Side-chain edits in a minibinder against a Bet v I/Major latex protein domain-containing protein

The binder covered a surface formed by a long helix near the target's C-terminus, the end of a shorter helix and neighbouring loops. The target came from the Araceae, and the binder was an 86-residue helical minibinder. All structures were predictions, and every binding outcome was computed from their interfaces rather than measured.

Target sequence: MPIFTEEFTSKVAPSKLFQAGAVDSHNLIPKLMPEAVSSATLLVGDGGVGTVKLFKFTDVVPYDSLKERVELLDKENLEYTHSWIEGGLLGAKLQSATYNIKIHPGADGGSVIKITVDYQPKPGAELTEADINADKEESYGVFQAVEAYLLANPGVYAA

Starting binder sequence: SDDILAEIRFLERMQAIFDDLVEGQREELKAAKKNGASPELIDRIRAVLRALLSVRRPIPFALQIARAEYRRSRSSGRRRSRRRRR

Modelled complex:
Amino acid sequence: MPIFTEEFTSKVAPSKLFQAGAVDSHNLIPKLMPEAVSSATLLVGDGGVGTVKLFKFTDVVPYDSLKERVELLDKENLEYTHSWIEGGLLGAKLQSATYNIKIHPGADGGSVIKITVDYQPKPGAELTEADINADKEESYGVFQAVEAYLLANPGVYAA
Amino acid sequence: SDDILAEIRFLERMQAIFDDLVEGQREELKAAKKNGASPELIDRIRAVLRALLSVRRPIPFALQIARAEYRRSRSSGRRRSRRRRR
Repeated sequence: MPIFTEEFTSKVAPSKLFQAGAVDSHNLIPKLMPEAVSSATLLVGDGGVGTVKLFKFTDVVPYDSLKERVELLDKENLEYTHSWIEGGLLGAKLQSATYNIKIHPGADGGSVIKITVDYQPKPGAELTEADINADKEESYGVFQAVEAYLLANPGVYAA
Repeated sequence: SDDILAEIRFLERMQAIFDDLVEGQREELKAAKKNGASPELIDRIRAVLRALLSVRRPIPFALQIARAEYRRSRSSGRRRSRRRRR
């Protein structure tokens, strides 16, 4: 089972990144990426553990939708886990994928973001390096969008 | 402030360039679908379009930052001018 870890750094404070990028992602992502994400809604729950978020996509994405379930939300330790339970970029090859996001203080009030992904392939399916790199690029793209927005709007998600 | 204005002009040019590139790639996607192109070709066109969108997406926020910085530099200069006259 492939497990992959990435790290990013940001000048944005940890609590802001956590609130915007993880907790409030269903409200923020469609706003920031309307060319790719047409809507995001809560099918179950109110944002806490057990919440199911449905992301619907435009025709620039090769799949119609993605359902994410919130598995862990720890505001004290800034740790968030979600799993893909239906659809998504790797849906044809994957039974599921689990993303753990943990945010630590970085230099000068900024952040170090660690993302660990645990892929669960379908029986007989093989994940290539290209598959993994495409997923990493999409994750980085979402991070860049959120970061750019927060830097331009220092008053939002203020704790 | 001349450096801030230069940055704003650069970002405005980049925005215009990437708006044009995105539009062209959207037209290519539309044409490929209309002509019954293979799923593999359509996915390659999508991948390029998503890459162009990812470059384009932060530009408005960078402009917002630069424009706010420019306004602050003018406000500080304007307040100093008023004090010196008074």

The surface included a hydrophobic patch (target Leu32, Met33, Ala145, Ala148, Tyr149, Leu151 and Ala152), a loop (target Asp59 to Pro62) and further acidic groups (target Glu35 and Glu138). Below, residues belong to the binder unless assigned to the target. A script chose the edits, and each trial was compared with the working design, the best up to that point.

Trial 1. L29P/D43E/L49Y altered Leu29 in helix 1, which grazed target Asp59, and Asp43 and Leu49 in helix 2, which respectively brushed target Pro62 and rested on target Val60. The variant was predicted to bind far worse. No reliable binding arrangement emerged. Proline lacks the backbone NH needed for helical hydrogen bonding and may have disturbed helix 1, although the edits were not separated.

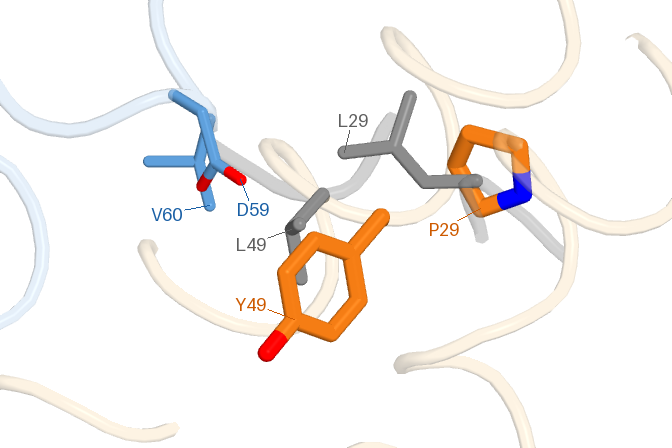
L49Y and L29P near target Asp59 and Val60, with old side chains gray, new ones orange and target residues blue. These views use one predicted model apiece and draw its polar contacts as dashes; the description keeps to bonds found in a majority of the models.

Trial 2. Q64E replaced a helix 2 glutamine that lay against target Ala152 and hydrogen-bonded to its backbone and to target Asn153. This single edit was predicted to weaken binding greatly. Glu64 still touched the alanine but made neither hydrogen bond. Glutamate resembles glutamine in shape but lacks its amide NH2, so the loss of a donor to the backbone carbonyl was a likely cause.

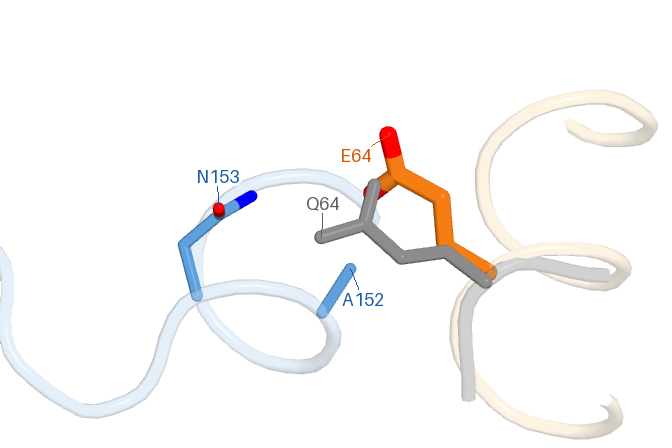
Q64E beside target Ala152 and Asn153.

Trial 3. L29A/L49M/F61L changed Leu29 at the edge of target Asp59, Leu49 on target Val60, and Phe61, whose helix 2 ring sat among target Leu32, Ala148, Tyr149 and Ala152. Together the edits were predicted to weaken binding sharply. The binder had no dependable placement. Leucine might have been too small to fill the ring's site, but the other edits could also have contributed.

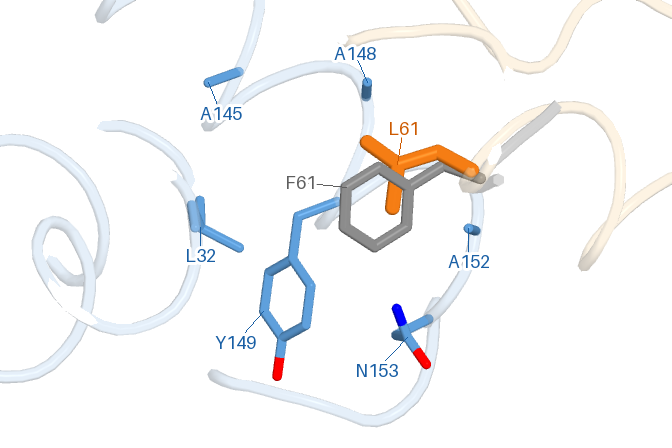
F61L near target Leu32, Ala148, Tyr149 and Ala152, overlaid on the earlier design's pose.

Trial 4. R46E/P58V/F61Y involved three helix 2 residues. Arg46 hydrogen-bonded to the backbone of target Asp59 and lay on target Val60 and Pro62, Pro58 skimmed target Ala148, and Phe61 occupied the hydrophobic patch. The result was predicted to bind much worse, and its position on the target was uncertain. Reversing a charge near acidic residues or pushing a hydroxyl into nonpolar surroundings could each have been costly.

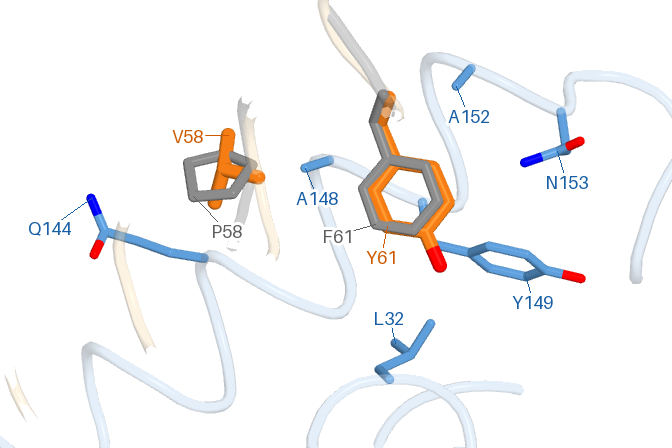
F61Y and P58V near target Leu32, Ala148 and Tyr149, overlaid on the earlier design's pose.

Trial 5. L49I/L53A/I65V reshaped three helix 2 contacts: Leu49 with target Val60, Leu53 with target Glu35, and Ile65 with target Leu151 and Ala152. The combination was predicted to bind worse. Ile49 and Ala53 kept their partners, while Val65 reached only target Ala152. Less nonpolar surface may have been buried overall, but no single edit could be blamed.

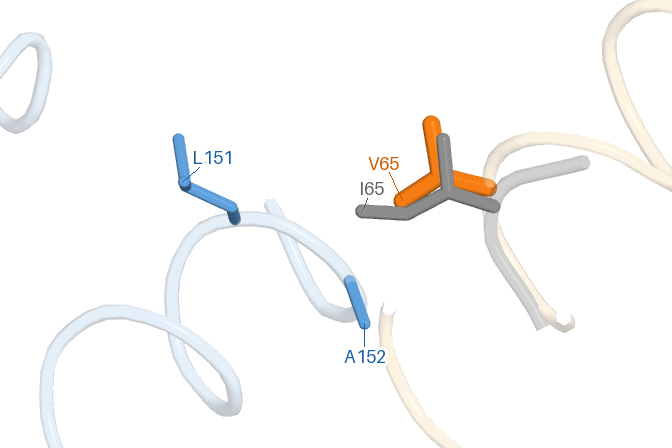
I65V beside target Leu151 and Ala152.

Trial 6. R50M/R57M/F61D removed two helix 2 arginines and the Phe61 ring from the interface. Arg50 had contacted target Val60, including a backbone hydrogen bond, and formed a salt bridge with target Glu138; Arg57 had lain on target Met33 and Ala145. The edits were predicted to weaken binding severely, leaving no credible complex. A short, charged aspartate in the hydrophobic patch was the most plausible liability.

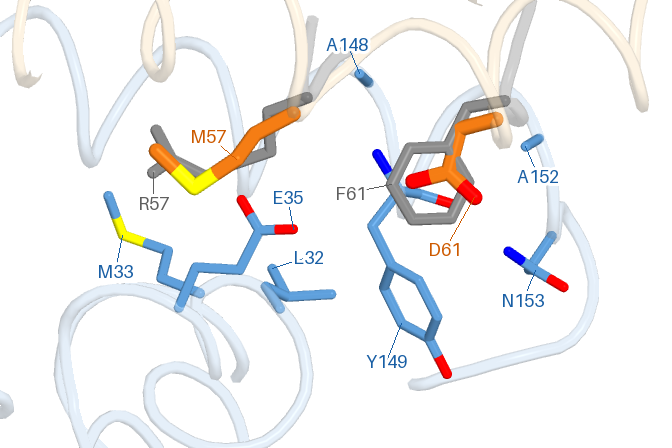
F61D and R57M near target Leu32, Met33, Ala148 and Tyr149.

Trial 7. R46H/R50F/F61Y replaced both arginines facing the target loop around Val60, along with Phe61 in the hydrophobic patch. This variant was predicted to bind far worse and could not be placed with confidence. Like trial 4, it combined loss of Arg46 with a tyrosine at position 61, so the effects of those two changes remained entangled.

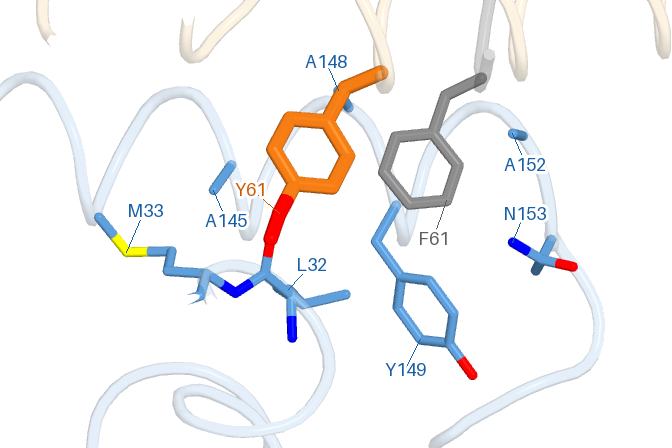
F61Y among target Leu32, Ala148, Tyr149 and Ala152.

Trial 8. L29F enlarged the helix 1 leucine that only grazed target Asp59. The edit was predicted to strengthen binding. Phe29 settled against the aspartate, suggesting that a broad ring covered this loop more fully. The gain came although Arg50 lost its hydrogen bond to target Val60 and Phe61 its contact with target Leu32. This variant became the working design.

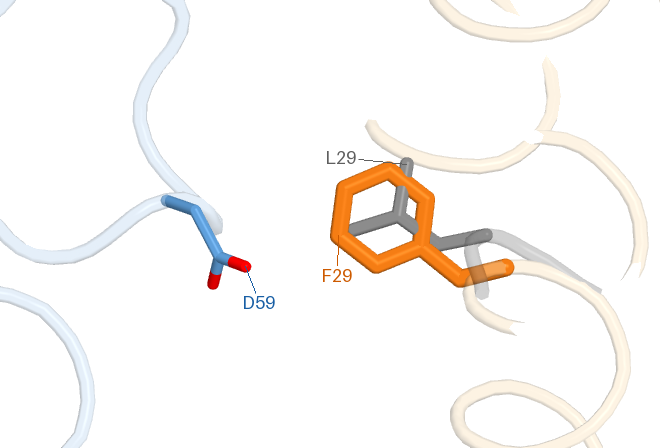
L29F beside target Asp59.

Trial 9. R50Y/P58Q/I65V changed Arg50, which now lay on target Val60 and Pro62 and paired with target Glu138; Pro58, at the margin of target Ala148; and Ile65, on target Leu151 and Ala152. The new design was predicted to bind better. Tyr50 met target Val61, Gln58 lightly touched target Gln144 and Ala148, Val65 retained only target Ala152, and Phe61 regained target Leu32. The Arg50 salt bridge was therefore dispensable here. Removing a proline may have regularized helix 2, though no edit was isolated. All three were carried forward.

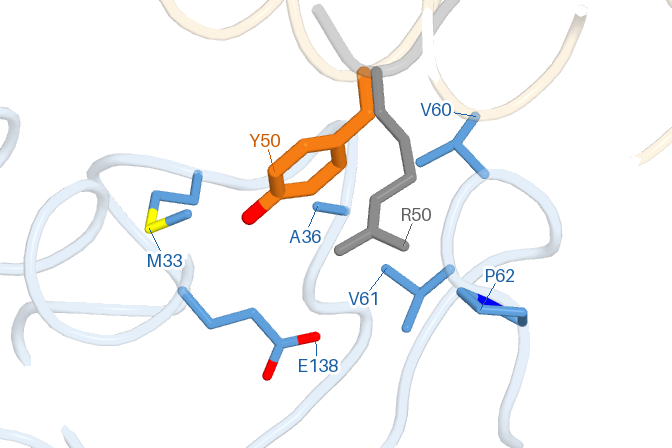
R50Y near target Val60, Val61, Pro62 and Glu138.

Trial 10. R46N/L53M/Q58R altered Arg46, which spanned target Val60 to Pro62 and hydrogen-bonded to the backbone of target Asp59; Leu53, on target Glu35 and Val60; and Gln58, just touching target Gln144 and Ala148. The set was predicted to weaken binding greatly. No trustworthy pose remained. Asparagine probably lacked the reach to lie along the loop as arginine had, although either accompanying edit might have mattered.

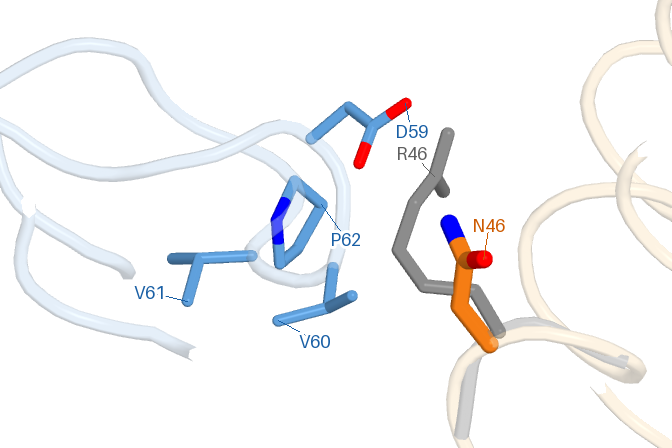
R46N beside target Asp59, Val60, Val61 and Pro62, overlaid on the earlier design's pose.

Trial 11. F61E alone replaced the ring seated among target Leu32, Ala148, Tyr149 and Ala152. The variant was predicted to bind far worse, with no well-defined complex. This isolated the importance of position 61. Glutamate presumably both gave up hydrophobic packing and brought a charge into a site with little to compensate for its loss of water.

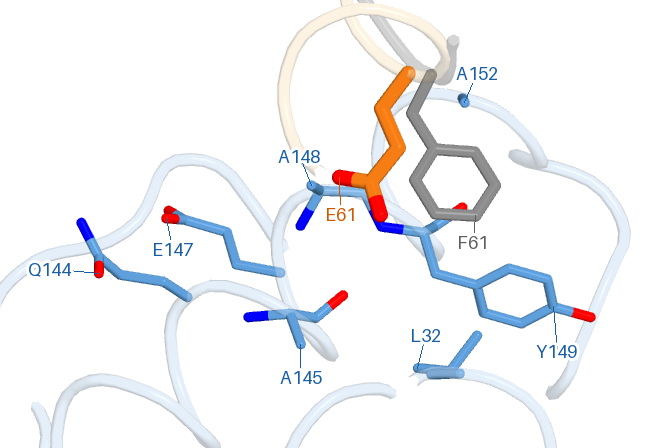
F61E near target Leu32, Ala148, Tyr149 and Ala152, overlaid on the earlier design's pose.

Trial 12. D19E/F61E/Q64M changed Asp19 in helix 1, which had no persistent target contact, Phe61 in the hydrophobic patch, and Gln64, which touched target Ala152 and hydrogen-bonded to its backbone. These edits were predicted to weaken binding drastically. The binder again lacked a reliable placement. F61E had been enough to cause this alone, so little could be learned about the other two.

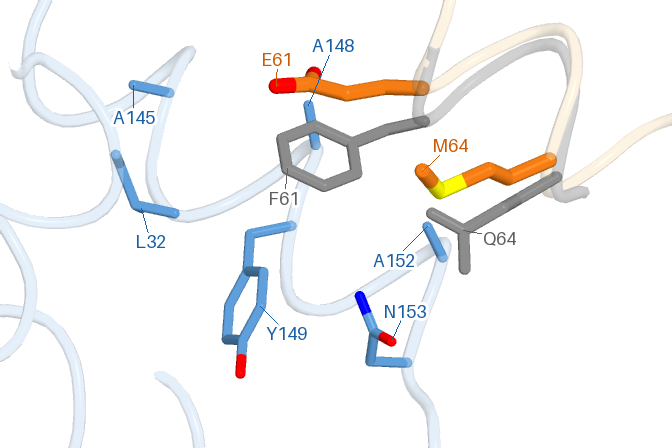
F61E and Q64M near target Leu32, Tyr149, Ala152 and Asn153, overlaid on the earlier design's pose.

Trial 13. R56H/F61L/Q64M replaced Arg56 in helix 2, salt-bridged to target Glu35, together with Phe61 in the patch and Gln64 on target Ala152. The design was predicted to bind much worse. His56 made no lasting contact, although Arg57 took over the salt bridge. Leu61 touched target Ala145 and Ala148 but missed target Leu32, Tyr149 and Ala152, and Met64 kept its packing without the hydrogen bond. Hydrophobic character alone apparently did not substitute for the ring and amide together.

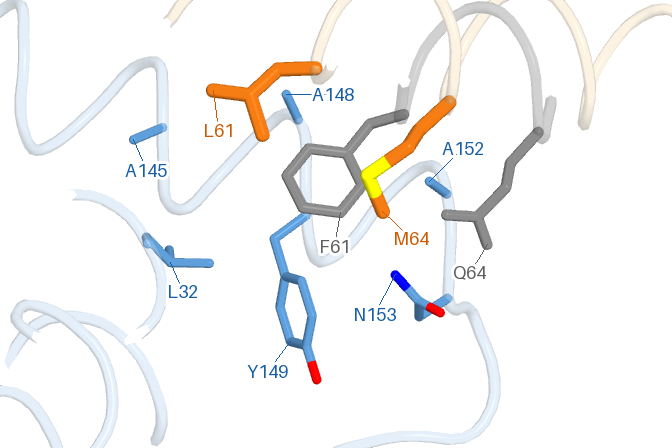
F61L and Q64M near target Ala145, Ala148, Tyr149 and Ala152.

Trial 14. F29H/R57V/V65R changed Phe29 on target Asp59, Arg57 on target Met33, and Val65 on target Ala152. The combination was predicted to strengthen binding. His29 preserved the ring contact, Val57 met target Ala145, and Arg65 reached both target Leu151 and Ala152. Tyr50 left target Val61 for target Met33 and hydrogen-bonded to the backbone of target Glu138, while the Arg46 hydrogen bond moved from the backbone of target Asp59 to that of Val60. A compact nonpolar residue may have suited the patch better than arginine, but credit could not be divided. All three edits entered the working design.

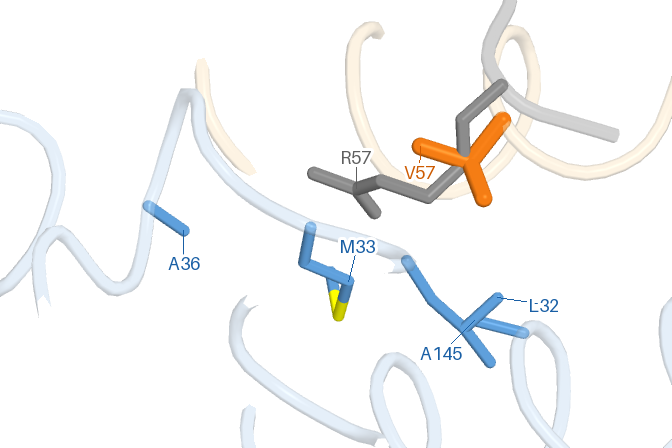
R57V near target Leu32, Met33, Ala36 and Ala145.

Trial 15. S1M/D3E/Q64M altered Ser1 and Asp3, N-terminal residues with no consistent target contact, and Gln64, hydrogen-bonded to target Asn153 and the backbone of target Ala152. The variant was predicted to bind far worse and had no convincing pose. As the only interface edit, Q64M was the likeliest cause.

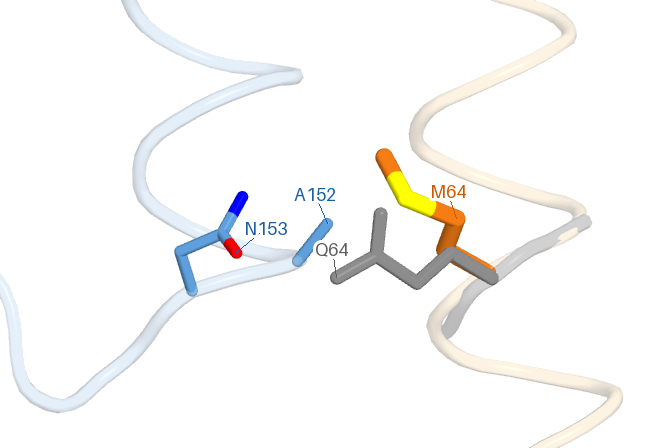
Q64M near target Ala152 and Asn153, overlaid on the earlier design's pose.

Trial 16. R56H/F61L/Q64M was applied to the updated working design, where Arg56 paired with target Glu35, Phe61 filled the patch, and Gln64 bonded to target Ala152 and Asn153. It was again predicted to weaken binding greatly. This time the complex could not be modelled reliably, suggesting that the edits from trial 14 could not make up for these side chains.

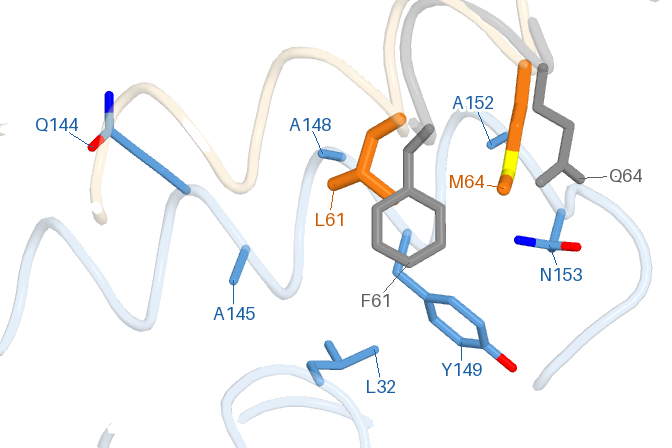
F61L and Q64M near target Leu32, Tyr149, Ala152 and Asn153, overlaid on the earlier design's pose.

Trial 17. Q64M alone exchanged the amide bonded to target Ala152 and Asn153 for a nonpolar thioether. The design was predicted to bind much worse, without a dependable pose. Methionine has similar reach but cannot donate hydrogen bonds. Together with Q64E, this pointed to a need for a donor at the end of the target helix.

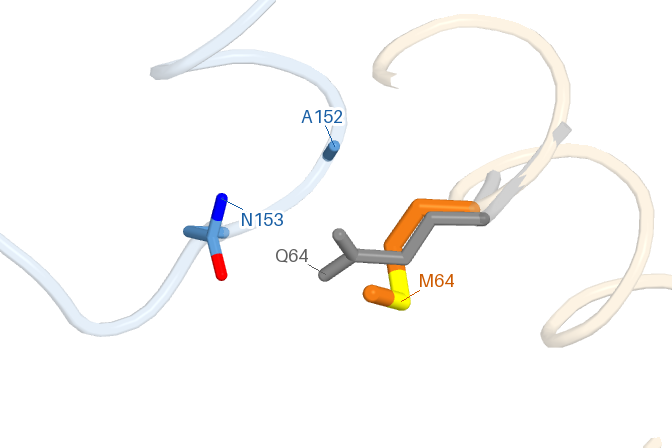
Q64M beside target Ala152 and Asn153, overlaid on the earlier design's pose.

Trial 18. R26M/Q58R/Q64P changed Arg26 in helix 1, salt-bridged to target Glu35; Gln58, on target Gln144 and Ala148; and Gln64, bonded to target Ala152 and Asn153. The edits were predicted to weaken binding sharply. The binder shifted, with Met26 on target Glu35 and Val60, Arg58 on target Ala148 and Ala152, and Pro64 out of steady contact. Lys33 traded its salt bridge with target Asp59 for a backbone hydrogen bond. Proline removed the amide and may also have distorted helix 2.

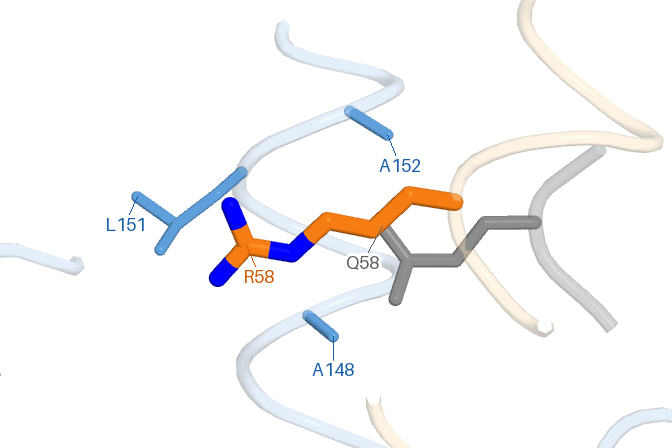
Q58R near target Ala148, Leu151 and Ala152, with the old binder overlaid on the new pose.

The best design overall came from trial 14 and differed from the start by L29H/R50Y/R57V/P58Q/I65R. It was predicted to bind far better than the starting binder, with a confidently modelled interface.

Final binder sequence: SDDILAEIRFLERMQAIFDDLVEGQREEHKAAKKNGASPELIDRIRAVLYALLSVRVQIPFALQRARAEYRRSRSSGRRRSRRRRR

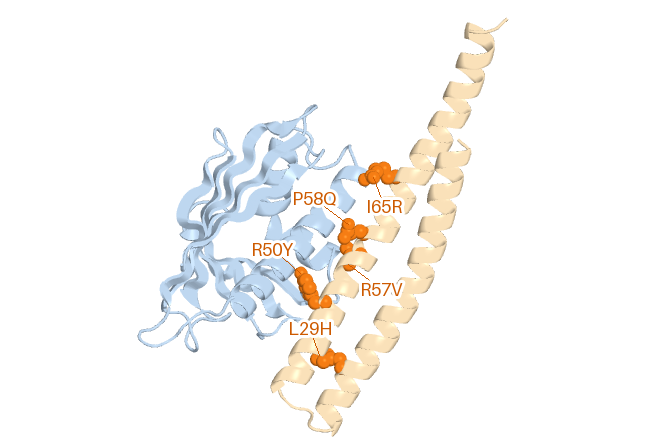
The final complex, with the target pale blue, the binder pale orange and side chains that differ from the start as orange spheres.

The predictions most clearly favored phenylalanine at position 61, among target Leu32, Ala148, Tyr149 and Ala152, and glutamine at 64, hydrogen-bonding to target Ala152 and Asn153. Along the target loop they favored a ring at 29 against target Asp59 and a long arginine at 46, although Arg46 was never edited alone.

Support for other positions came from combined edits or retained contacts. Tyr50 lay on target Met33, Ala36 and Glu138, Val57 and Gln58 faced the long target helix, and the long side chain of Arg65 covered target Leu151 and Ala152. Leu49 and Leu53 supplied nonpolar packing on target Val60, while Arg26 and Arg56 paired with target Glu35 and Lys33 with target Asp59.

The predictions argued most directly against glutamate at 61 and against glutamate or methionine at 64. Less directly, they disfavored leucine, tyrosine or aspartate at 61, replacing Arg46, and introducing proline into either helix.